Q: Which surface of the target does this nanobody cover?

The target, a NinX family phage protein from Ralstonia solanacearum: RLPDHYWERRVKVAELQGALLDYWVVRAQGDEPAYIWQNGARCASRNGIPVRYSSDWAQGGPLIESGLITLLYLPIDERGKLGTWEASFSDETGFEATNPLVAAMRAYVASAFGPEVPDETPAFSASAKRGIGKR

The starting binder: EVQLVESGGGLVQAGGSLRLSCAASGSFSSRASLRWYRQAPGKQRELVASILADGTALYVDSVKGRFTISRDNAENTLYLQMNSLKPEDTAVYYCWDREGLLSGIEYWGQGTQVTVSS

Modelled complex:
Amino acid sequence: RLPDHYWERRVKVAELQGALLDYWVVRAQGDEPAYIWQNGARCASRNGIPVRYSSDWAQGGPLIESGLITLLYLPIDERGKLGTWEASFSDETGFEATNPLVAAMRAYVASAFGPEVPDETPAFSASAKRGIGKR
Amino acid sequence: EVQLVESGGGLVQAGGSLRLSCAASGSFSSRASLRWYRQAPGKQRELVASILADGTALYVDSVKGRFTISRDNAENTLYLQMNSLKPEDTAVYYCWDREGLLSGIEYWGQGTQVTVSS
Repeated sequence: RLPDHYWERRVKVAELQGALLDYWVVRAQGDEPAYIWQNGARCASRNGIPVRYSSDWAQGGPLIESGLITLLYLPIDERGKLGTWEASFSDETGFEATNPLVAAMRAYVASAFGPEVPDETPAFSASAKRGIGKR
Repeated sequence: EVQLVESGGGLVQAGGSLRLSCAASGSFSSRASLRWYRQAPGKQRELVASILADGTALYVDSVKGRFTISRDNAENTLYLQMNSLKPEDTAVYYCWDREGLLSGIEYWGQGTQVTVSS
């Protein structure tokens, strides 16, 4: 690991989502990620193959098992109709998200790197426009 | 130990707006949600809104579209912007933070009174 002064910008793992989260999931598996374009959006890739660990259960589910990730539903209103998911690895504080796979992939990344990672946000942010996801 | 102090409450006419603030003496939880609760006289304390570390906001149906929860991590402050206020919004509003997992320590502020007159 390089000294912190080589990583001038860091991002909290609790805030990772989308392609940036999947990027770090690839690194947590010991591989070198890259970003590629697929269907008009940036997506992370592992060995040239697009990955969507945080949005595709078939891809992320095996990592929950192999990473020994704990998942809990947290009802936040008394009726239990509103709630979130908390995911954790071993002794660490959990990561709370509305999507259990997102929570789990954050916990997976943190198990390898701790609560913060270097900011590897893609250079172009076209996929960050909220209208891109239509169709 | 975190101390939470709410402010910004007051008396306002129906249809008006208020902005509540919650200042923390230490850092808010970096991984869990922050929440606003309220308690009207003679009623149980109820959730109003929650904001996750990634900025995702959740609201109970009675305030959706009227209230906005937000946080400023640099200033260690949680906000609740309340618009289109109704008399039924009258309550003491509390901010809430939790340390750790589900069994962790909960922190509550002392509350700020919001009164909405018709």

A: It covers several strands, their neighboring loops and the edge of a helix, where hydrophobic patches lie beside charged side chains. All structures and binding effects here are computed predictions rather than measurements. Numbering is sequential along each chain, not by an antibody scheme.

Q: What would you expect from Leu102Tyr, in the binder's CDR3?

A: Stronger predicted binding, so this becomes the current lead. Leucine only grazes target Leu74 and Glu86. Tyrosine rests against target Leu72 and Leu74, and its backbone hydrogen-bonds to Glu86. The larger ring probably covers that hydrophobic patch better.

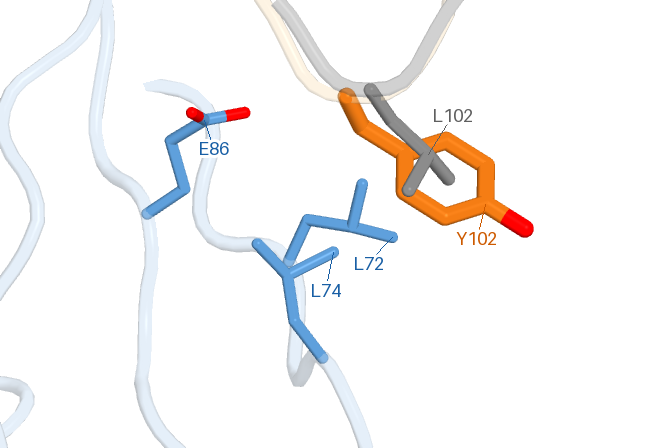
Leu102Tyr near target Leu72, Leu74 and Glu86, with the old side chain gray, the new one orange and target residues blue. The close-ups each come from a single predicted structure, whose polar contacts are dashed; some don't hold up in repeat predictions, and the text doesn't count them.

Q: Would you expect Ser50Leu with Leu52Ile, both in CDR2, to help this binder engage the target?

A: No, they are predicted to hinder engagement, and the lead stays. Leu50 settles against target Ile76 and Thr84, but Ile52 gives up Thr84, and binder Arg35 loses Ile76. Added bulk may displace useful neighbors, though neither substitution is tested alone.

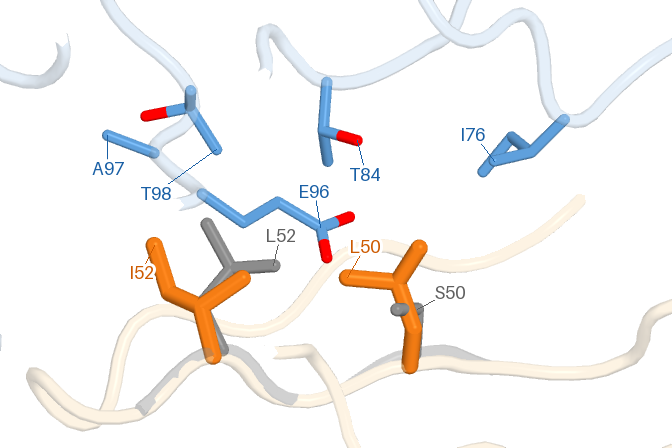
Ser50Leu and Leu52Ile near target Ile76, Thr84, Glu96 and Ala97.

Q: If Leu58Val went into CDR2, would the complex be more or less stable?

A: Far less stable, by prediction. The side chain trades target Thr98 for Leu82, while binder Arg31 loses target Phe95 and Glu96, and binder Arg35 loses Ile76. Shorter, branched valine may shift how the whole binder sits.

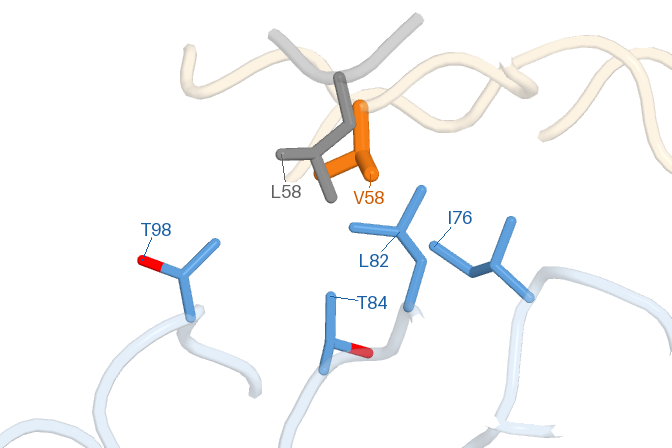
Leu58Val near target Ile76, Leu82, Thr84 and Thr98.

Q: Could Arg31Lys, in CDR1, weaken the interaction?

A: Yes, it is predicted to. Lysine keeps most of arginine's contacts, adding a salt bridge to target Glu92 and a hydrogen bond to the Thr93 backbone. It loses target Gly94, and binder Leu47 leaves target Asp77. These contacts do not clearly explain the decline.

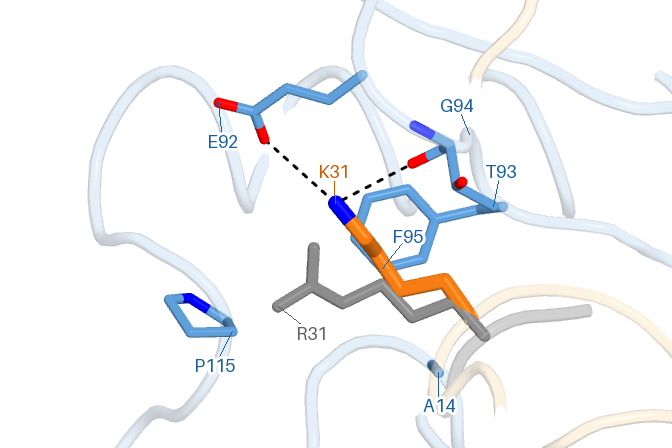
Arg31Lys near target Glu92, Thr93, Gly94 and Phe95.

Q: Does Arg31Asn, together with Ile105Pro in CDR3, leave affinity intact?

A: Predicted affinity actually increases, and both join the current lead. Arginine lies along target Thr93 to Phe95, with a backbone hydrogen bond to Glu96; the smaller asparagine touches Ala14 and Phe95. Binder position 105 makes no lasting contact either way, though proline might stiffen the loop. This round cannot divide the credit.

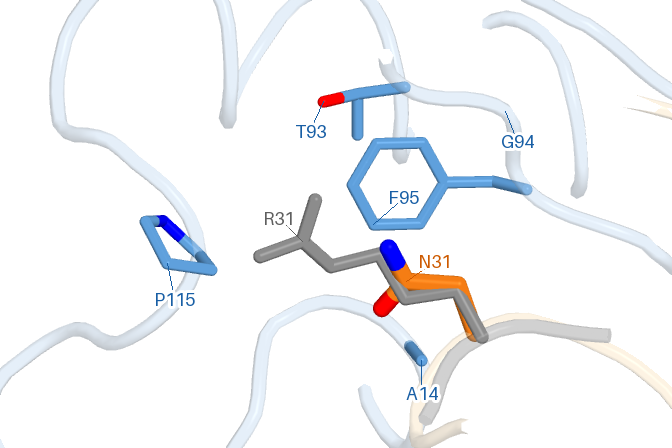
Arg31Asn near target Ala14, Thr93, Gly94 and Phe95.

Q: What would you expect from Leu101Arg, in CDR3?

A: Roughly unchanged predicted binding, so leucine stays. It lies against target Asp91, Glu92 and Thr93, whereas arginine concentrates on Asp91 and forms a salt bridge there. Charge pairing with this acidic loop may just offset the lost packing.

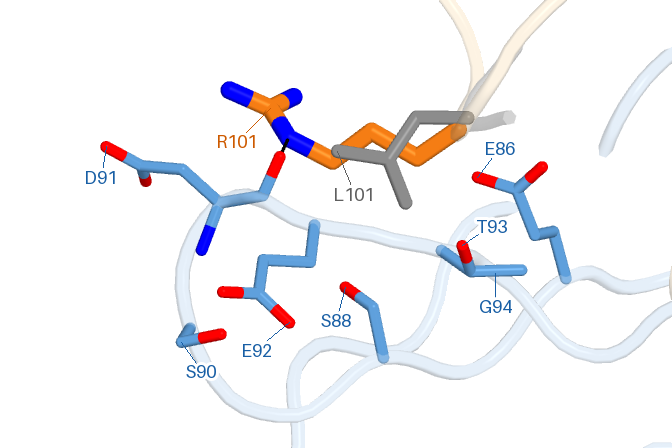
Leu101Arg near target Asp91, Glu92 and Thr93.

Q: Would Leu52Ala with Tyr102Phe help the binder engage?

A: No, they are expected to hinder it severely. The variant cannot be placed reliably on the target, so its contacts are unknown. Alanine removes most of a side chain that touches target Thr84, Glu96 and Ala97, and phenylalanine removes tyrosine's hydroxyl. Either loss could matter.

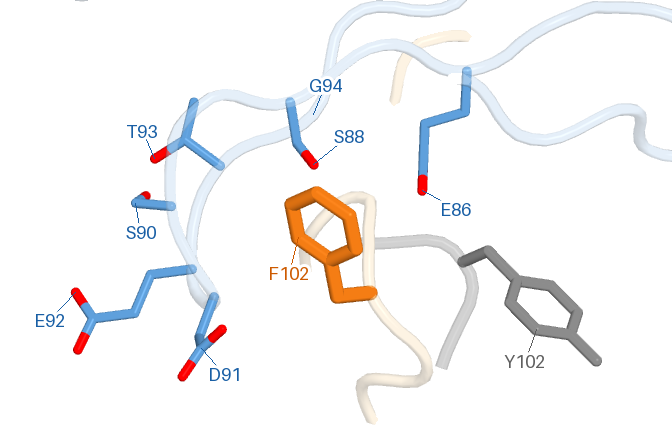
Tyr102Phe, with the variant laid onto the earlier design's pose, near target Glu86, Ser88 and Ser90.

Q: With Asn31Leu in the binder, would the complex be more or less stable?

A: About equally stable in the model, so asparagine stays. Leucine keeps target Phe95 and exchanges Ala14 for Thr93. That suggests asparagine's polar amide is not essential here.

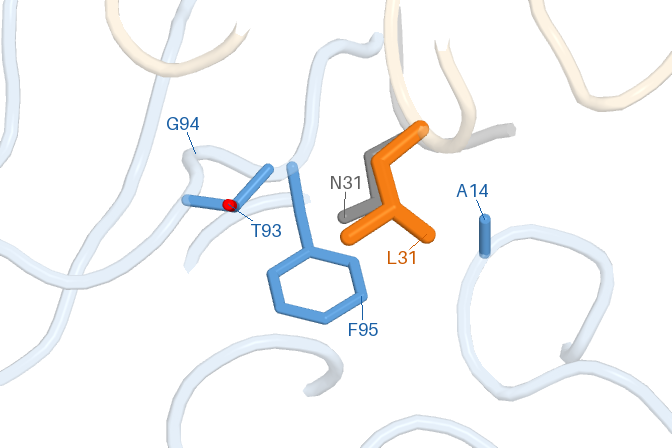
Asn31Leu near target Ala14, Thr93, Gly94 and Phe95.

Q: Could Asp54Val with Leu58Val, both in CDR2, weaken the interaction?

A: Yes, the predicted loss is large, and no dependable binding arrangement emerges. Valine cannot replace the salt bridge between binder Asp54 and target Arg106. However, Leu58Val is already very damaging alone in an earlier round, so the aspartate's own importance remains uncertain.

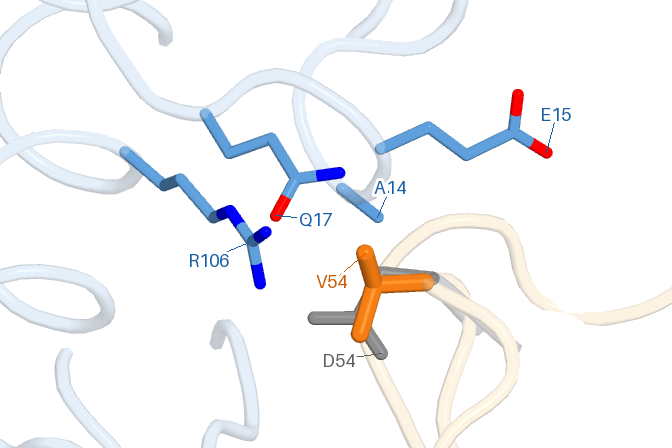
Asp54Val near target Ala14, Glu15, Gln17 and Arg106.

Q: Does Arg35His in CDR1, with Leu101Gln, leave affinity intact?

A: No, predicted affinity drops sharply. In the current lead, Arg35 touches target Ile76 and forms a salt bridge with Glu96, while Leu101 covers target Asp91 to Thr93. Neither replacement keeps a consistent contact. Histidine probably lacks the reach and charge, and glutamine may prefer water, but their effects cannot be separated.

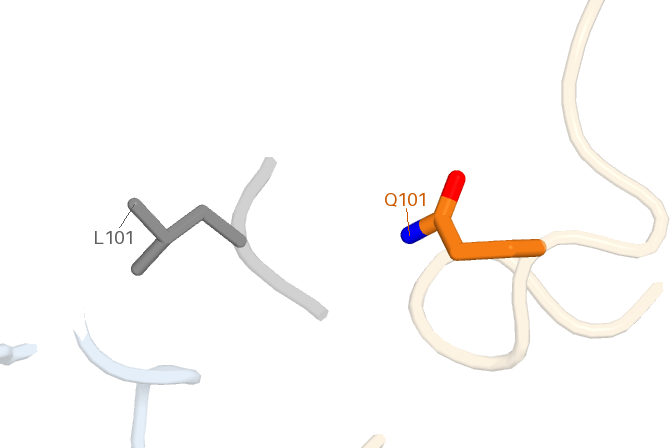
Leu101Gln, with the old binder laid onto the new pose and no target residue close enough to draw.

Q: What would you expect from Ala32Asn, in CDR1?

A: Stronger predicted binding, and it joins the current lead. Alanine brushes target Glu96; asparagine also brushes Glu86 and Gly94, while binder Asn31 loses target Ala14. A longer polar side chain may suit these surroundings, but such light contacts do not establish the cause.

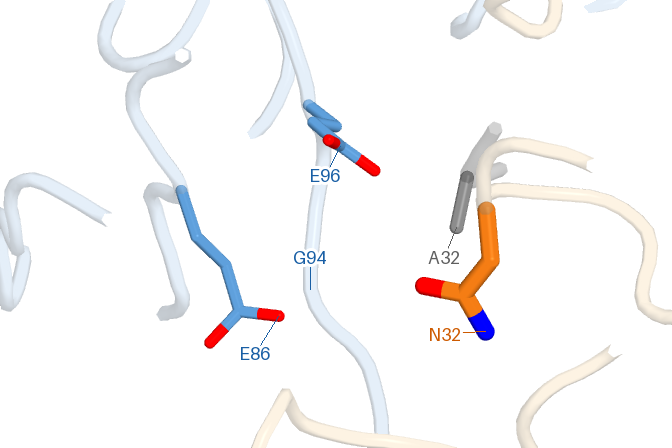
Ala32Asn near target Glu86, Gly94 and Glu96.

Q: Would you expect Gly100Arg, in CDR3, to help engagement?

A: No, it is predicted to hinder it. Glycine only skims target Glu86 and Glu92. Arginine gains a salt bridge to Glu92 and hydrogen bonds to that loop's backbone, but binder Arg98 loses its salt bridges to target Glu86 and Glu96. Binder Leu47 also loses its backbone hydrogen bond to target Glu78. The new pairing apparently costs more than it brings.

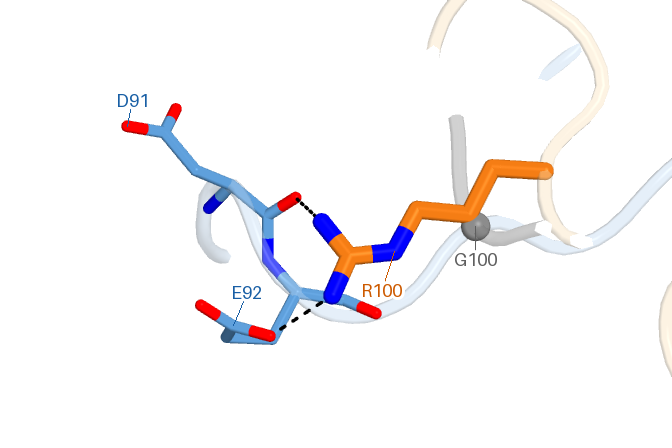
Gly100Arg near target Asp91 and Glu92.

Q: If Gly100Pro went in instead, would the complex be more or less stable?

A: Less stable, as modelled. Proline makes only glancing contacts, while binder Arg98 loses target Glu96, binder Leu101 leaves target Glu86, and the Leu47 hydrogen bond goes again. The ring may restrict a backbone shape that glycine allows.

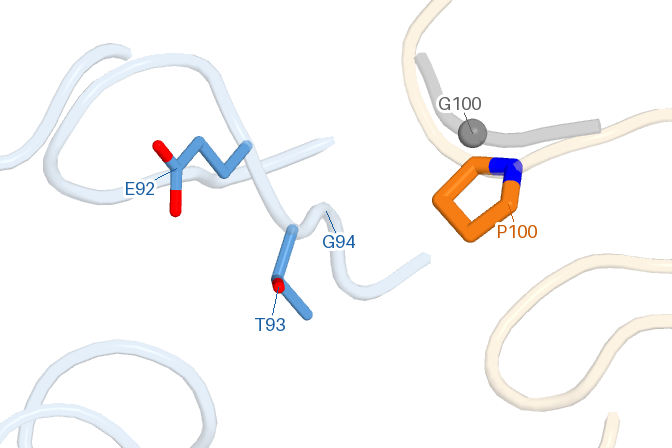
Gly100Pro near target Glu92, Thr93 and Gly94.

Q: Could Arg35Val in the binder weaken the interaction?

A: Yes, it is predicted to weaken it greatly. Valine loses arginine's contact with target Ile76, and binder Leu47, in the framework, lets go of target Asp77 and Glu78. This single substitution suggests that the long arginine helps seat that side of the interface.

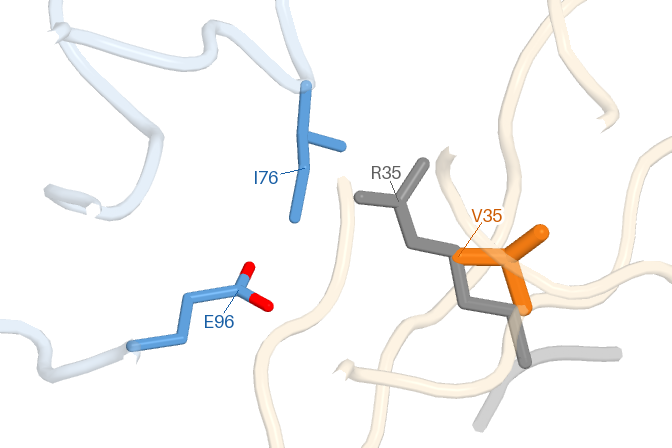
Arg35Val near target Ile76 and Glu96.

Q: Does Gly100Ser leave the binder's affinity intact?

A: No, computed affinity falls steeply. Serine finds no steady partner, and the binder's Arg98 salt bridges and Leu47 hydrogen bond disappear. Since even a small side chain does harm, glycine's backbone freedom seems the likeliest thing at stake.

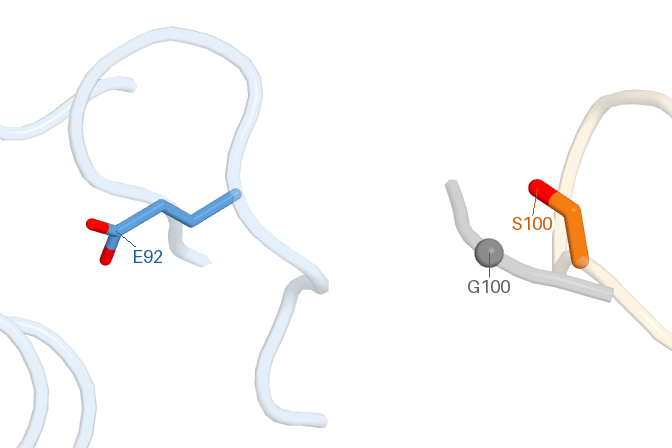
Gly100Ser near target Glu92.

Q: What would you expect from Leu101Thr in the binder?

A: Weaker predicted binding, so the lead stays. Threonine keeps target Asp91 and Thr93 but loses Glu86 and Glu92, and binder Leu47 releases target Asp77 and Glu78. It is probably too short to span the same surface.

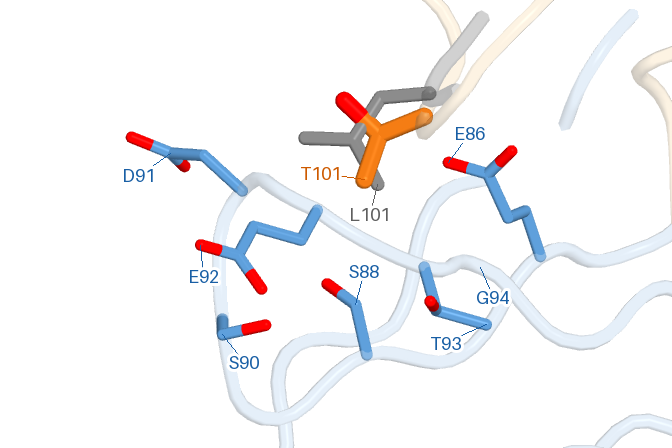
Leu101Thr near target Glu86, Asp91, Glu92 and Thr93.

Q: Which design comes out best overall?

A: The one carrying Arg31Asn, Ala32Asn, Leu102Tyr and Ile105Pro. It is predicted to bind far better than the start, with a confidently modelled interface.

Its sequence: EVQLVESGGGLVQAGGSLRLSCAASGSFSSNNSLRWYRQAPGKQRELVASILADGTALYVDSVKGRFTISRDNAENTLYLQMNSLKPEDTAVYYCWDREGLYSGPEYWGQGTQVTVSS

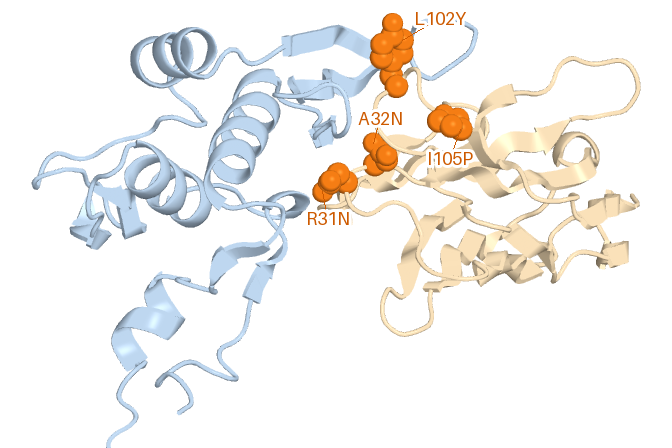
The whole final complex, with the target pale blue, the binder pale orange and side chains that differ from the start as orange spheres.

Q: So what does this target want from a binder?

A: In CDR3, the predictions favor tyrosine at 102 against target Leu72 and Leu74, and glycine at 100, with Arg98 paired to target Glu86 and Glu96. Binder position 101 suits leucine along the acidic loop and tolerates arginine.

In CDR1, they favor long Arg35 against target Ile76, asparagine at 32, and asparagine or leucine at 31 beside target Phe95, those last two seen only with binder Pro105. In CDR2, they favor Leu58 on target Thr98. Binder Leu52 and Asp54, the latter paired with target Arg106, look worth keeping, though neither is changed alone. Binder Ser33 and Leu47 supply hydrogen bonds but, like Arg98, are never varied.

The predictions argue against shortening binder positions 35, 58 or 101, replacing Gly100, or gaining a new salt bridge at the expense of established contacts.